Student: Which surface of the target does this nanobody cover?

Tutor: A patch of helices and adjoining loops on HisF, a subunit of imidazole glycerol phosphate synthase from Corynebacterium glutamicum. None of these binders has been made or tested; structures and binding effects alike are predictions.

Student: Here is the target sequence: MGVAIRVIPCLDVDNGRVVKGVNFENLRDAGDPVELAKRYDEEGADELTFLDVTASKHGRGTMLDVVRRTADQVFIPLTVGGGVRSEEDVDQLLRAGADKVSVNTSAIARPELLSELSKRFGAQCIVLSVDARRVPEGGTPQPSGFEVTTHGGSKSAELDAIEWAKRGEELGVGEILLNSMDGDGTKNGFDLELLEKVRAAVSIPVIASGGAGKAEHFPPAVAAGANAVLAATIFHFREVTIAEVKGAIKDAGFEVRK

And here is the starting nanobody: QVQLAESGGGLVQPGGSLRLSCSASGGSGRLVLMGWYRQAPGKQRELVASILSLPPQKTNYADSVKGRFTISRDNVEKRVYLEMNNLKPEDTAVYYCNAWDQSSQYWGQGTQVTVSS

Here is the predicted structure of the unmutated complex.
């Protein structure tokens, strides 16, 4: 039997508050990530992701408090990312109630961090977040044609995105969160070429992110090898619901959870 | 825009065989998923089989057809085939070709398969 495809809303959290706006009926506090997380759990989300986008270090304690309050009320797996630099950061998030932690820029700077995290906490807890784009004209060529970026997609790491994902698996991460920077915000669909190339290079689960705009965009991502699909604003603005995405994936012949 | 055309339907006795073919034309994108659905009178349309473009071209089959039906595709000619063996009266339905590109789903007009003695 195949493993069921996971549908994952992602909340950007800044100093404990939801950013990018939401359009849910009857919220008492539209900026409260805990309330929004509970709504997604009730709607049938399979997992949740919080991305801490806080610029100041005062936000660390605030994110830990948000994680604690979420874990008390919401029981689907929770991944937390953003600003994770060390074993201590991961330990704090897991102790607060996160089930997984995603790492991005710090792993690019020091890949050995991934093996240290995997060894200490287990592969199942460690997600490598990969922000990928096509190498632009004039950029440093990469064998796959895709490069890793930092700074929200604005700066090249001069690193092949597919080789980096493969390296992450070798270093013991349990899952890849694959963000298409070319697709992000376009609502033109997931980047299937990127997804297929990463799927071919790794055996661990791959979460597709970036480019979704409607329910019909999701089955092709699964067909291209995604084990999970992640989106943010289209869920928050109610342009598509979790149920509609699961329905589209199921109707295309893939397994989903209830 | 992608257009799908089915052929190969017909009347066959129980235990017989048929081969359905579907050709895709139009559009500029790759078809990442192709397959066959069927709809019997008074029933909802159901997936019969699907096949991915990406090697090794993993297949999926409805439980009711496993071991009897085989799906295959030709990416160069943009065709998908359904080889149907040991046909049963319960397989009687209109069979529809289905395909997906990056952003859209496409359907053929359907071809009738009737299994009757």
């Amino acid at each position: 039997m195949g493993v069921a495809i996971r549908v994952i809303p992602c909340l950007d959290v800044d100093n404990g508050r939801v950013v990018k706006g939401v359009n849910f009926e009857n919220l008492r506090d539209a900026g409260d990530p805990v309330e929004l997380a509970k709504r997604y759990d009730e709607e049938g989300a399979d997992e949740l992701t919080f991305l801490d986008v806080t610029a100041s270090k005062h936000g660390r304690g605030t994110m830990l408090d948000v994680v604690r309050r979420t874990a008390d009320q919401v029981f689907i797996p929770l991944t937390v990312g953003g600003g994770v630099r060390s074993e201590e950061d991961v330990d704090q998030l897991l102790r607060a109630g996160a089930d997984k932690v995603s790492v991005n820029t710090s792993a690019i700077a020091r890949p050995e961090l991934l093996s240290e995290l995997s060894k200490r906490f287990g592969a199942q807890c460690i997600v490598l977040s990969v922000d990928a784009r096509r190498v632009p004209e004039g950029g440093t060529p990469q064998p796959s044609g895709f490069e890793v970026t930092t700074h929200g997609g604005s700066k090249s790491a001069e690193l092949d995105a597919i080789e980096w994902a493969k390296r992450g698996e070798e270093l013991g991460v349990g899952e890849i969160l694959l963000n298409s920077m070319d697709g992000d915000g376009t609502k033109n669909g997931f980047d299937l070429e990127l997804l297929e190339k990463v799927r071919a290079a790794v055996s661990i689960p791959v979460i597709a992110s970036g480019g979704a705009g409607k329910a019909e965009h999701f089955p092709p991502a699964v067909a291209a090898g995604a084990n999970a699909v992640l989106a943010a604003t289209i869920f928050h603005f109610r342009e598509v619901t979790i149920a509609e995405v699961k329905g589209a994936i199921k109707d295309a012949g893939f397994e989903v959870r209830k | 825009q992608v257009q799908l055309a089915e052929s190969g339907g017909g009347l066959v006795q129980p235990g017989g065989s048929l081969r359905l073919s579907c050709s895709a034309s139009g559009g500029s994108g790759r078809l990442v998923l192709m397959g066959w659905y069927r709809q019997a009178p008074g029933k909802q349309r159901e997936l019969v089989a699907s096949i991915l473009s990406l090697p090794p071209q993993k297949t999926n089959y409805a439980d009711s057809v496993k071991g009897r039906f085989t799906i295959s595709r030709d990416n160069v000619e943009k065709r998908v085939y359904l080889e149907m063996n040991n046909l049963k009266p319960e397989d009687t339905a209109v069979y529809y070709c289905n395909a997906w590109d990056q952003s859209s789903q496409y359907w053929g007009q359907g071809t009738q398969v009737t299994v009757s003695s």

How do they meet?

Tutor: Numbering is sequential along each chain, with no antibody scheme, so every residue we discuss from 188 upward is the target's. In the binder's CDR1, R30 forms a salt bridge with E196, V32 rests against L192 and P220, and L33 against F254. In CDR2, L52 meets A223 and L54 meets E196. In CDR3, W100 covers E216, P219, P220 and A252, while Q102 touches L192 and hydrogen-bonds to the F190 backbone. Framework residues Y37 and N60 bond to the backbones of D251 and G253, respectively. Each step modifies the incumbent, the best design so far.

Student: Tell me if S104→T compromises binding.

Tutor: No, predicted binding is about the same, and the starting design remains the incumbent. Neither serine nor threonine makes a lasting target contact here. The pose shifts, however: R30 gains a salt bridge with E193 but approaches the like-charged K197, and V32 reaches E193. Meanwhile W100 leaves E216 and P219, and Q102 loses its bond to F190. These changes may offset one another.

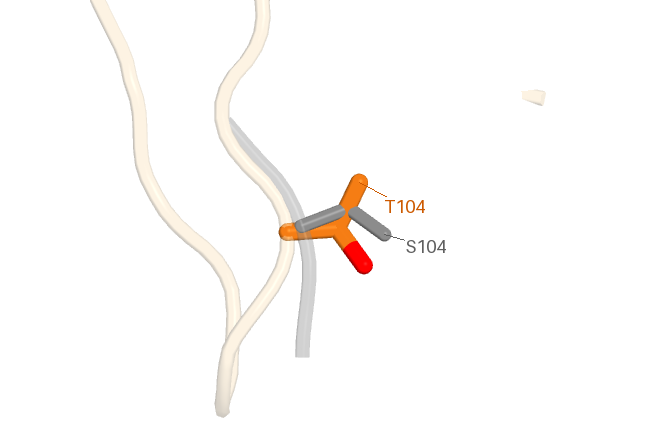
S104→T, with the old binder laid onto the new pose, the old side chain gray and the new one orange; target residues, blue elsewhere, are too distant to appear. Dashes in these pictures mark polar contacts in a single prediction; only those that persist from model to model count as bonds in the text.

Student: Is the L52→F variant a weaker or stronger partner for the target?

Tutor: Far weaker, the prediction suggests. Leucine fits against target A223, whereas with phenylalanine the binder cannot be placed reliably. A rigid aromatic ring may need more room than this spot offers.

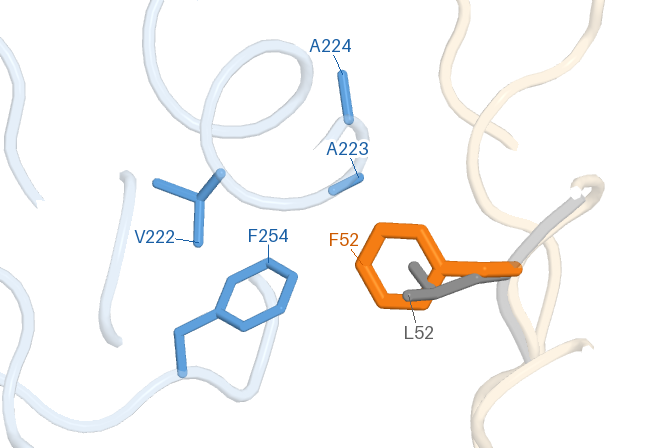
L52→F, laid onto the earlier pose beside target V222, A223, A224 and F254.

Student: Compare the V32→L variant with the incumbent: which binds more tightly?

Tutor: The incumbent, by a wide predicted margin. Valine sits against target L192 and P220, and the leucine variant has no trustworthy pose. Both side chains are hydrophobic, so the likely difficulty is leucine's greater reach or different branching.

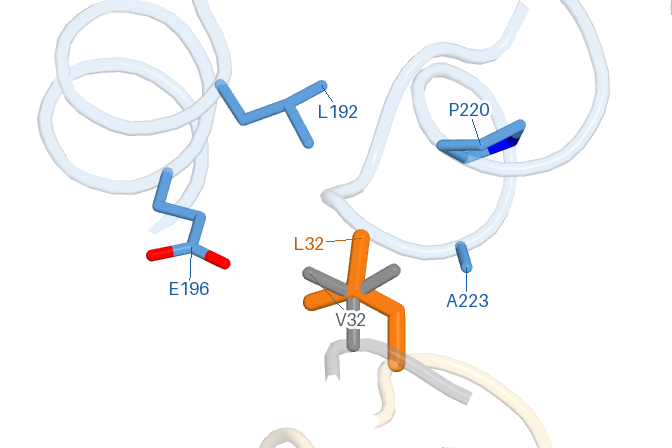
V32→L beside target L192, E196, P220 and A223.

Student: Tell me if L52→A, S104→T and Q105→K together compromise binding.

Tutor: They don't; they strengthen predicted binding, and all three enter the incumbent. A52 only grazes target A223, while binder L54 gains contact with A224. Positions 104 and 105 have no stable target contact before or after. A smaller residue at 52 may let CDR2 settle closer, but this step cannot assign credit to one substitution.

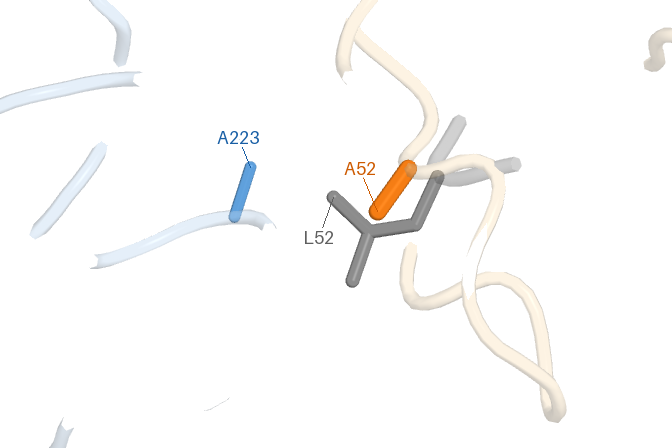
L52→A beside target A223.

Student: Is the variant with R30→H, L33→P and S50→R a weaker or stronger partner?

Tutor: Much weaker, as modelled, with no dependable pose. In the incumbent, R30 pairs with E196, L33 lies against A223 and F254, and S50 brushes A252. Histidine is shorter than arginine and mostly uncharged, proline constrains the backbone, and arginine adds considerable bulk at 50. Any of these could contribute.

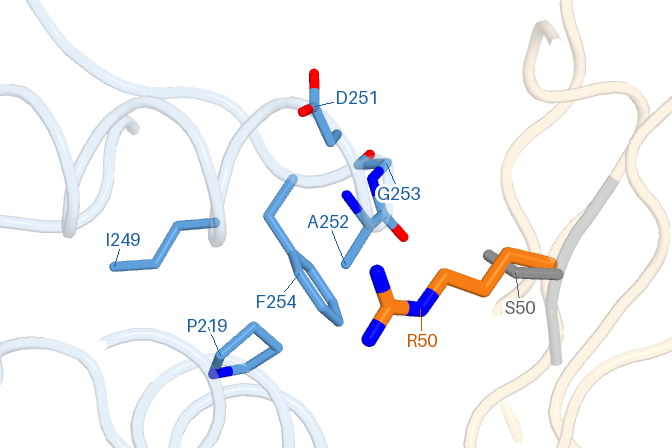
S50→R, laid onto the earlier pose near target P219, D251, A252, G253 and F254.

Student: Compare R30→V with the incumbent: which holds the target more tightly?

Tutor: The incumbent is predicted to, by a long way. The salt bridge with E196 disappears, and valine finds no steady partner. Binder V32 gains A223, but L54 loses A224. The lost charge need not be the cause: a branched, nonpolar residue may suit this acidic neighbourhood poorly, or alter the loop's shape.

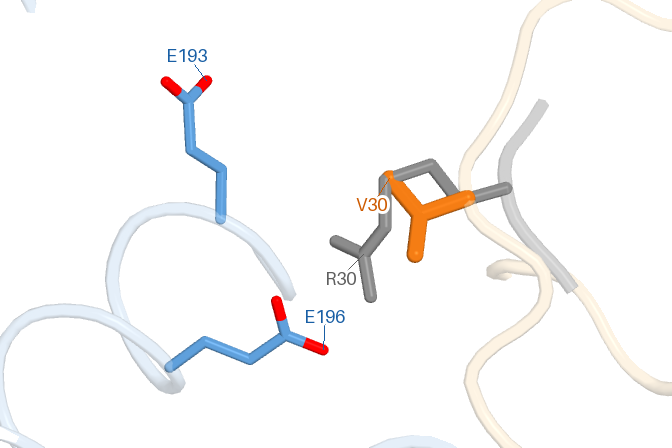
R30→V near target E193 and E196.

Student: Tell me if L54→I compromises binding.

Tutor: It doesn't; computed binding improves, and I54 is carried forward. Both residues lie against target E196 and A224, so the contacts alone don't explain the gain. Isoleucine branches nearer the backbone and may fit the same surface more snugly.

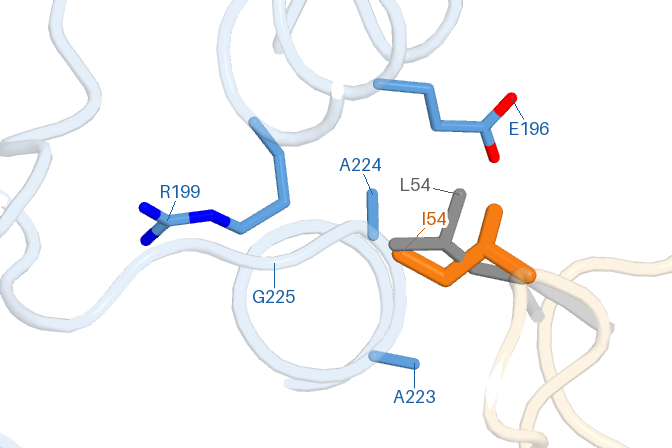
L54→I among target E196, R199, A223, A224 and G225.

Student: Do V32→A, L33→N and S103→N make a weaker or stronger partner?

Tutor: A far weaker one, by prediction, and its placement is uncertain. In the incumbent, V32 contacts L192 and P220, L33 contacts A223 and F254, and S103 skims N188, K214 and H217. Shrinking one hydrophobic side chain and making its neighbour polar plausibly undermines CDR1 packing, though the three effects cannot be separated.

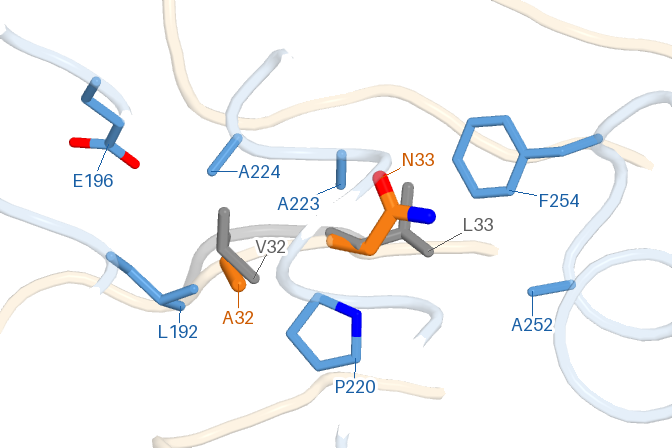
V32→A and L33→N, laid onto the earlier pose near target L192, P220, A223 and F254.

Student: Between the S103→Y variant and the incumbent, which binds more tightly?

Tutor: The incumbent has the better predicted binding. Where serine makes only glancing contacts, tyrosine leans on N188 and forms a backbone hydrogen bond to H217, and binder T104 gains a bond to E216. Those additions don't explain the decline; accommodating the large ring may carry a cost.

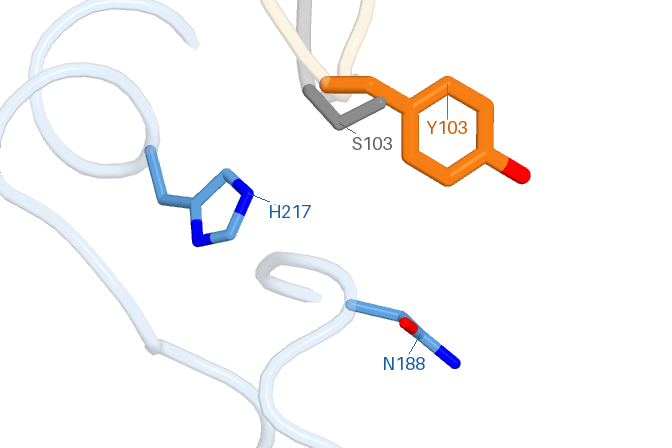
S103→Y beside target N188 and H217.

Student: Tell me if A52→F compromises binding.

Tutor: Yes, predicted binding is severely compromised. Alanine's light touch on target A223 gives way to a complex with no convincing pose. Phenylalanine fares badly here in two backgrounds, which supports the inference that space is limited.

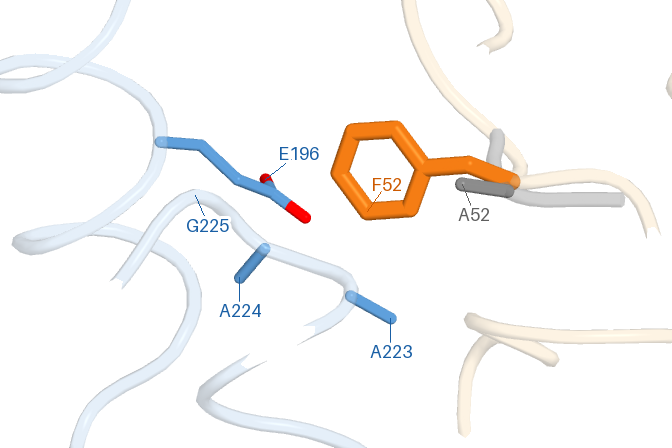
A52→F near target E196, A223, A224 and G225.

Student: Is the W100→Y variant a weaker or stronger partner?

Tutor: Far stronger, according to the prediction, and it becomes the incumbent. Tyrosine keeps tryptophan's contacts with P219 and P220 but gives up E216. Binder K105 now rests against E216, and S103 gains a backbone hydrogen bond to H217. Aromatic faces pair well with proline rings, and the smaller aromatic may preserve that pairing while letting the rest of CDR3 approach.

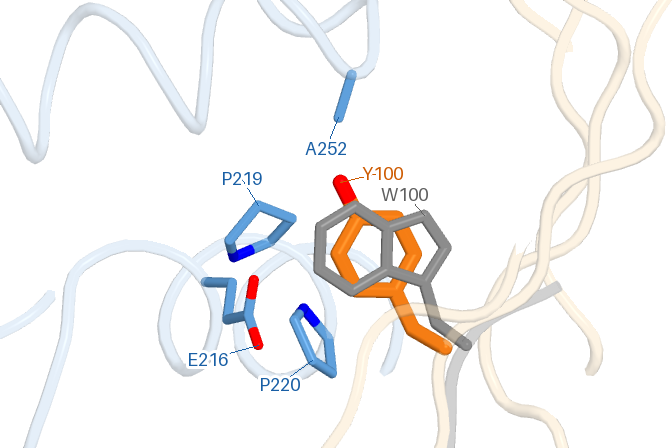
W100→Y beside target E216, P219, P220 and A252.

Student: Compare K105→Q with the incumbent: which binds more tightly?

Tutor: Neither; their predicted binding looks equivalent, so K105 stays. Lysine lies along target E216, while glutamine scarcely reaches it. Neither that contact nor the positive charge seems to contribute much.

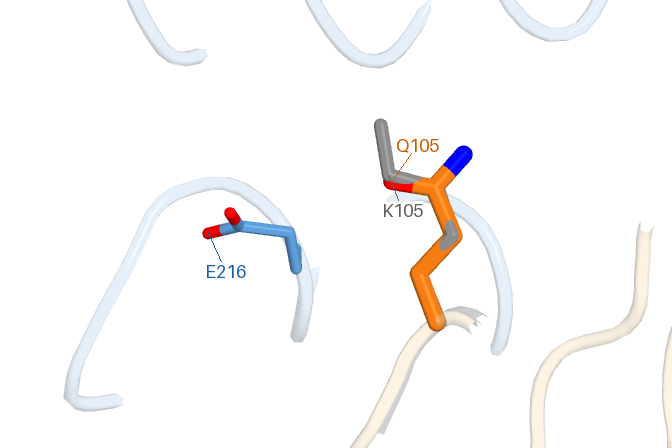
K105→Q beside target E216.

Student: Tell me if A52→D compromises binding.

Tutor: Yes, the expected loss is large. In the current incumbent A52 sits against target A223, and aspartate keeps that contact. The likely problem is chemical: a carboxylate gives up favourable interactions with water to lie against a methyl group that cannot replace them.

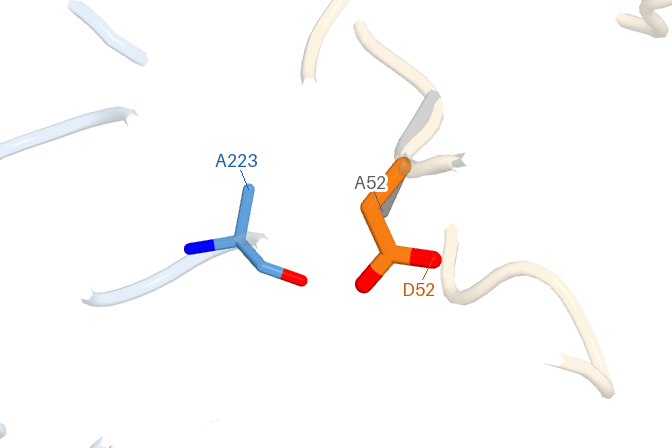
A52→D beside target A223.

Student: Is the S50→P variant a weaker or stronger partner?

Tutor: Apparently neither, as modelled, so S50 remains. Serine's hydrogen bond to the A252 backbone is lost, and proline only brushes A252 and G253. Binder L33 gains P219, while N60 trades packing against G253 for a hydrogen bond to its backbone. These adjustments may compensate, or the original bond may matter little.

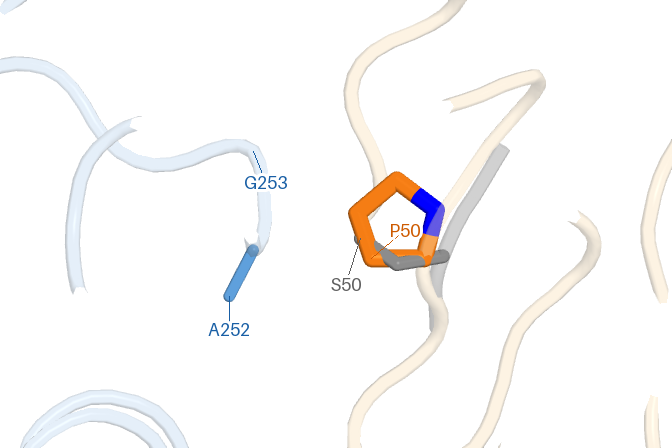
S50→P near target A252 and G253.

Student: Set S50→N against the incumbent: which binds more tightly?

Tutor: Neither; the predictions are about level, and the incumbent stands. Asparagine's amide can donate a hydrogen bond just as serine's hydroxyl can, and the link to the target's A252 backbone is preserved.

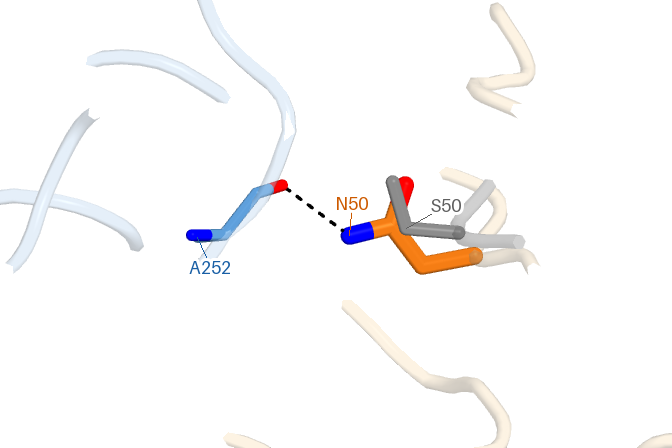
S50→N beside target A252.

Student: Tell me if R30→Q compromises binding.

Tutor: No, predicted binding is intact, though the incumbent keeps R30. The salt bridge with target E196 dwindles to a faint contact, so it appears dispensable in this background. Considering valine's poor showing earlier, a flexible polar side chain may matter more here than charge.

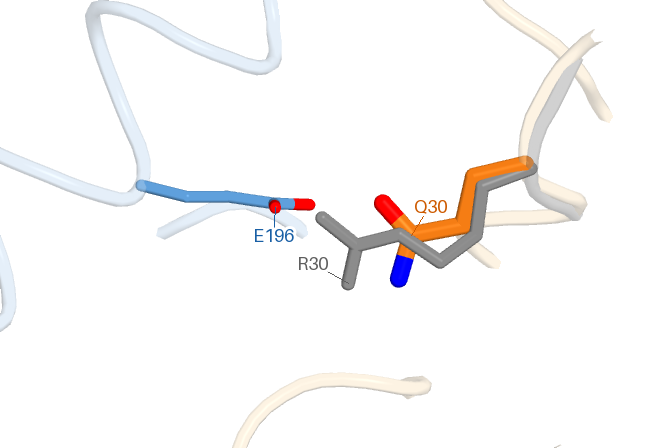
R30→Q beside target E196.

Student: Which design is best overall?

Tutor: The one carrying L52→A, L54→I, W100→Y, S104→T and Q105→K. It is predicted to bind far better than the start, and its interface is modelled with confidence. Its sequence is: QVQLAESGGGLVQPGGSLRLSCSASGGSGRLVLMGWYRQAPGKQRELVASIASIPPQKTNYADSVKGRFTISRDNVEKRVYLEMNNLKPEDTAVYYCNAYDQSTKYWGQGTQVTVSS

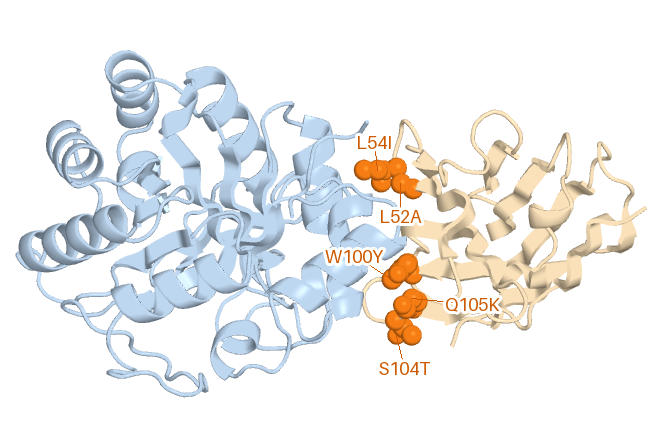
The whole final complex, with the target pale blue, the binder pale orange and the side chains that differ from the start as orange spheres.

Student: What does this target want from a binder?

Tutor: The predictions favour closely fitted, mostly nonpolar side chains over the target's L192, P219, P220, A223, A224 and F254. On the binder, that means tyrosine rather than tryptophan at 100 against the prolines, isoleucine at 54 against E196 and A224, compact valine at 32, and a small, uncharged residue such as alanine at 52. L33 covers A223 and F254, although its contribution is never isolated.

Around that core, Y37 and Q102 hydrogen-bond to the target's backbone, but neither is varied. The predictions allow some freedom elsewhere: arginine or glutamine at 30, serine, asparagine or proline at 50, serine or threonine at 104, and lysine or glutamine at 105. They disfavour phenylalanine or aspartate at 52, leucine at 32, valine at 30 and, less severely, tyrosine at 103. On this surface they favour a side chain of suitable shape and polarity over one that simply adds bulk or contacts.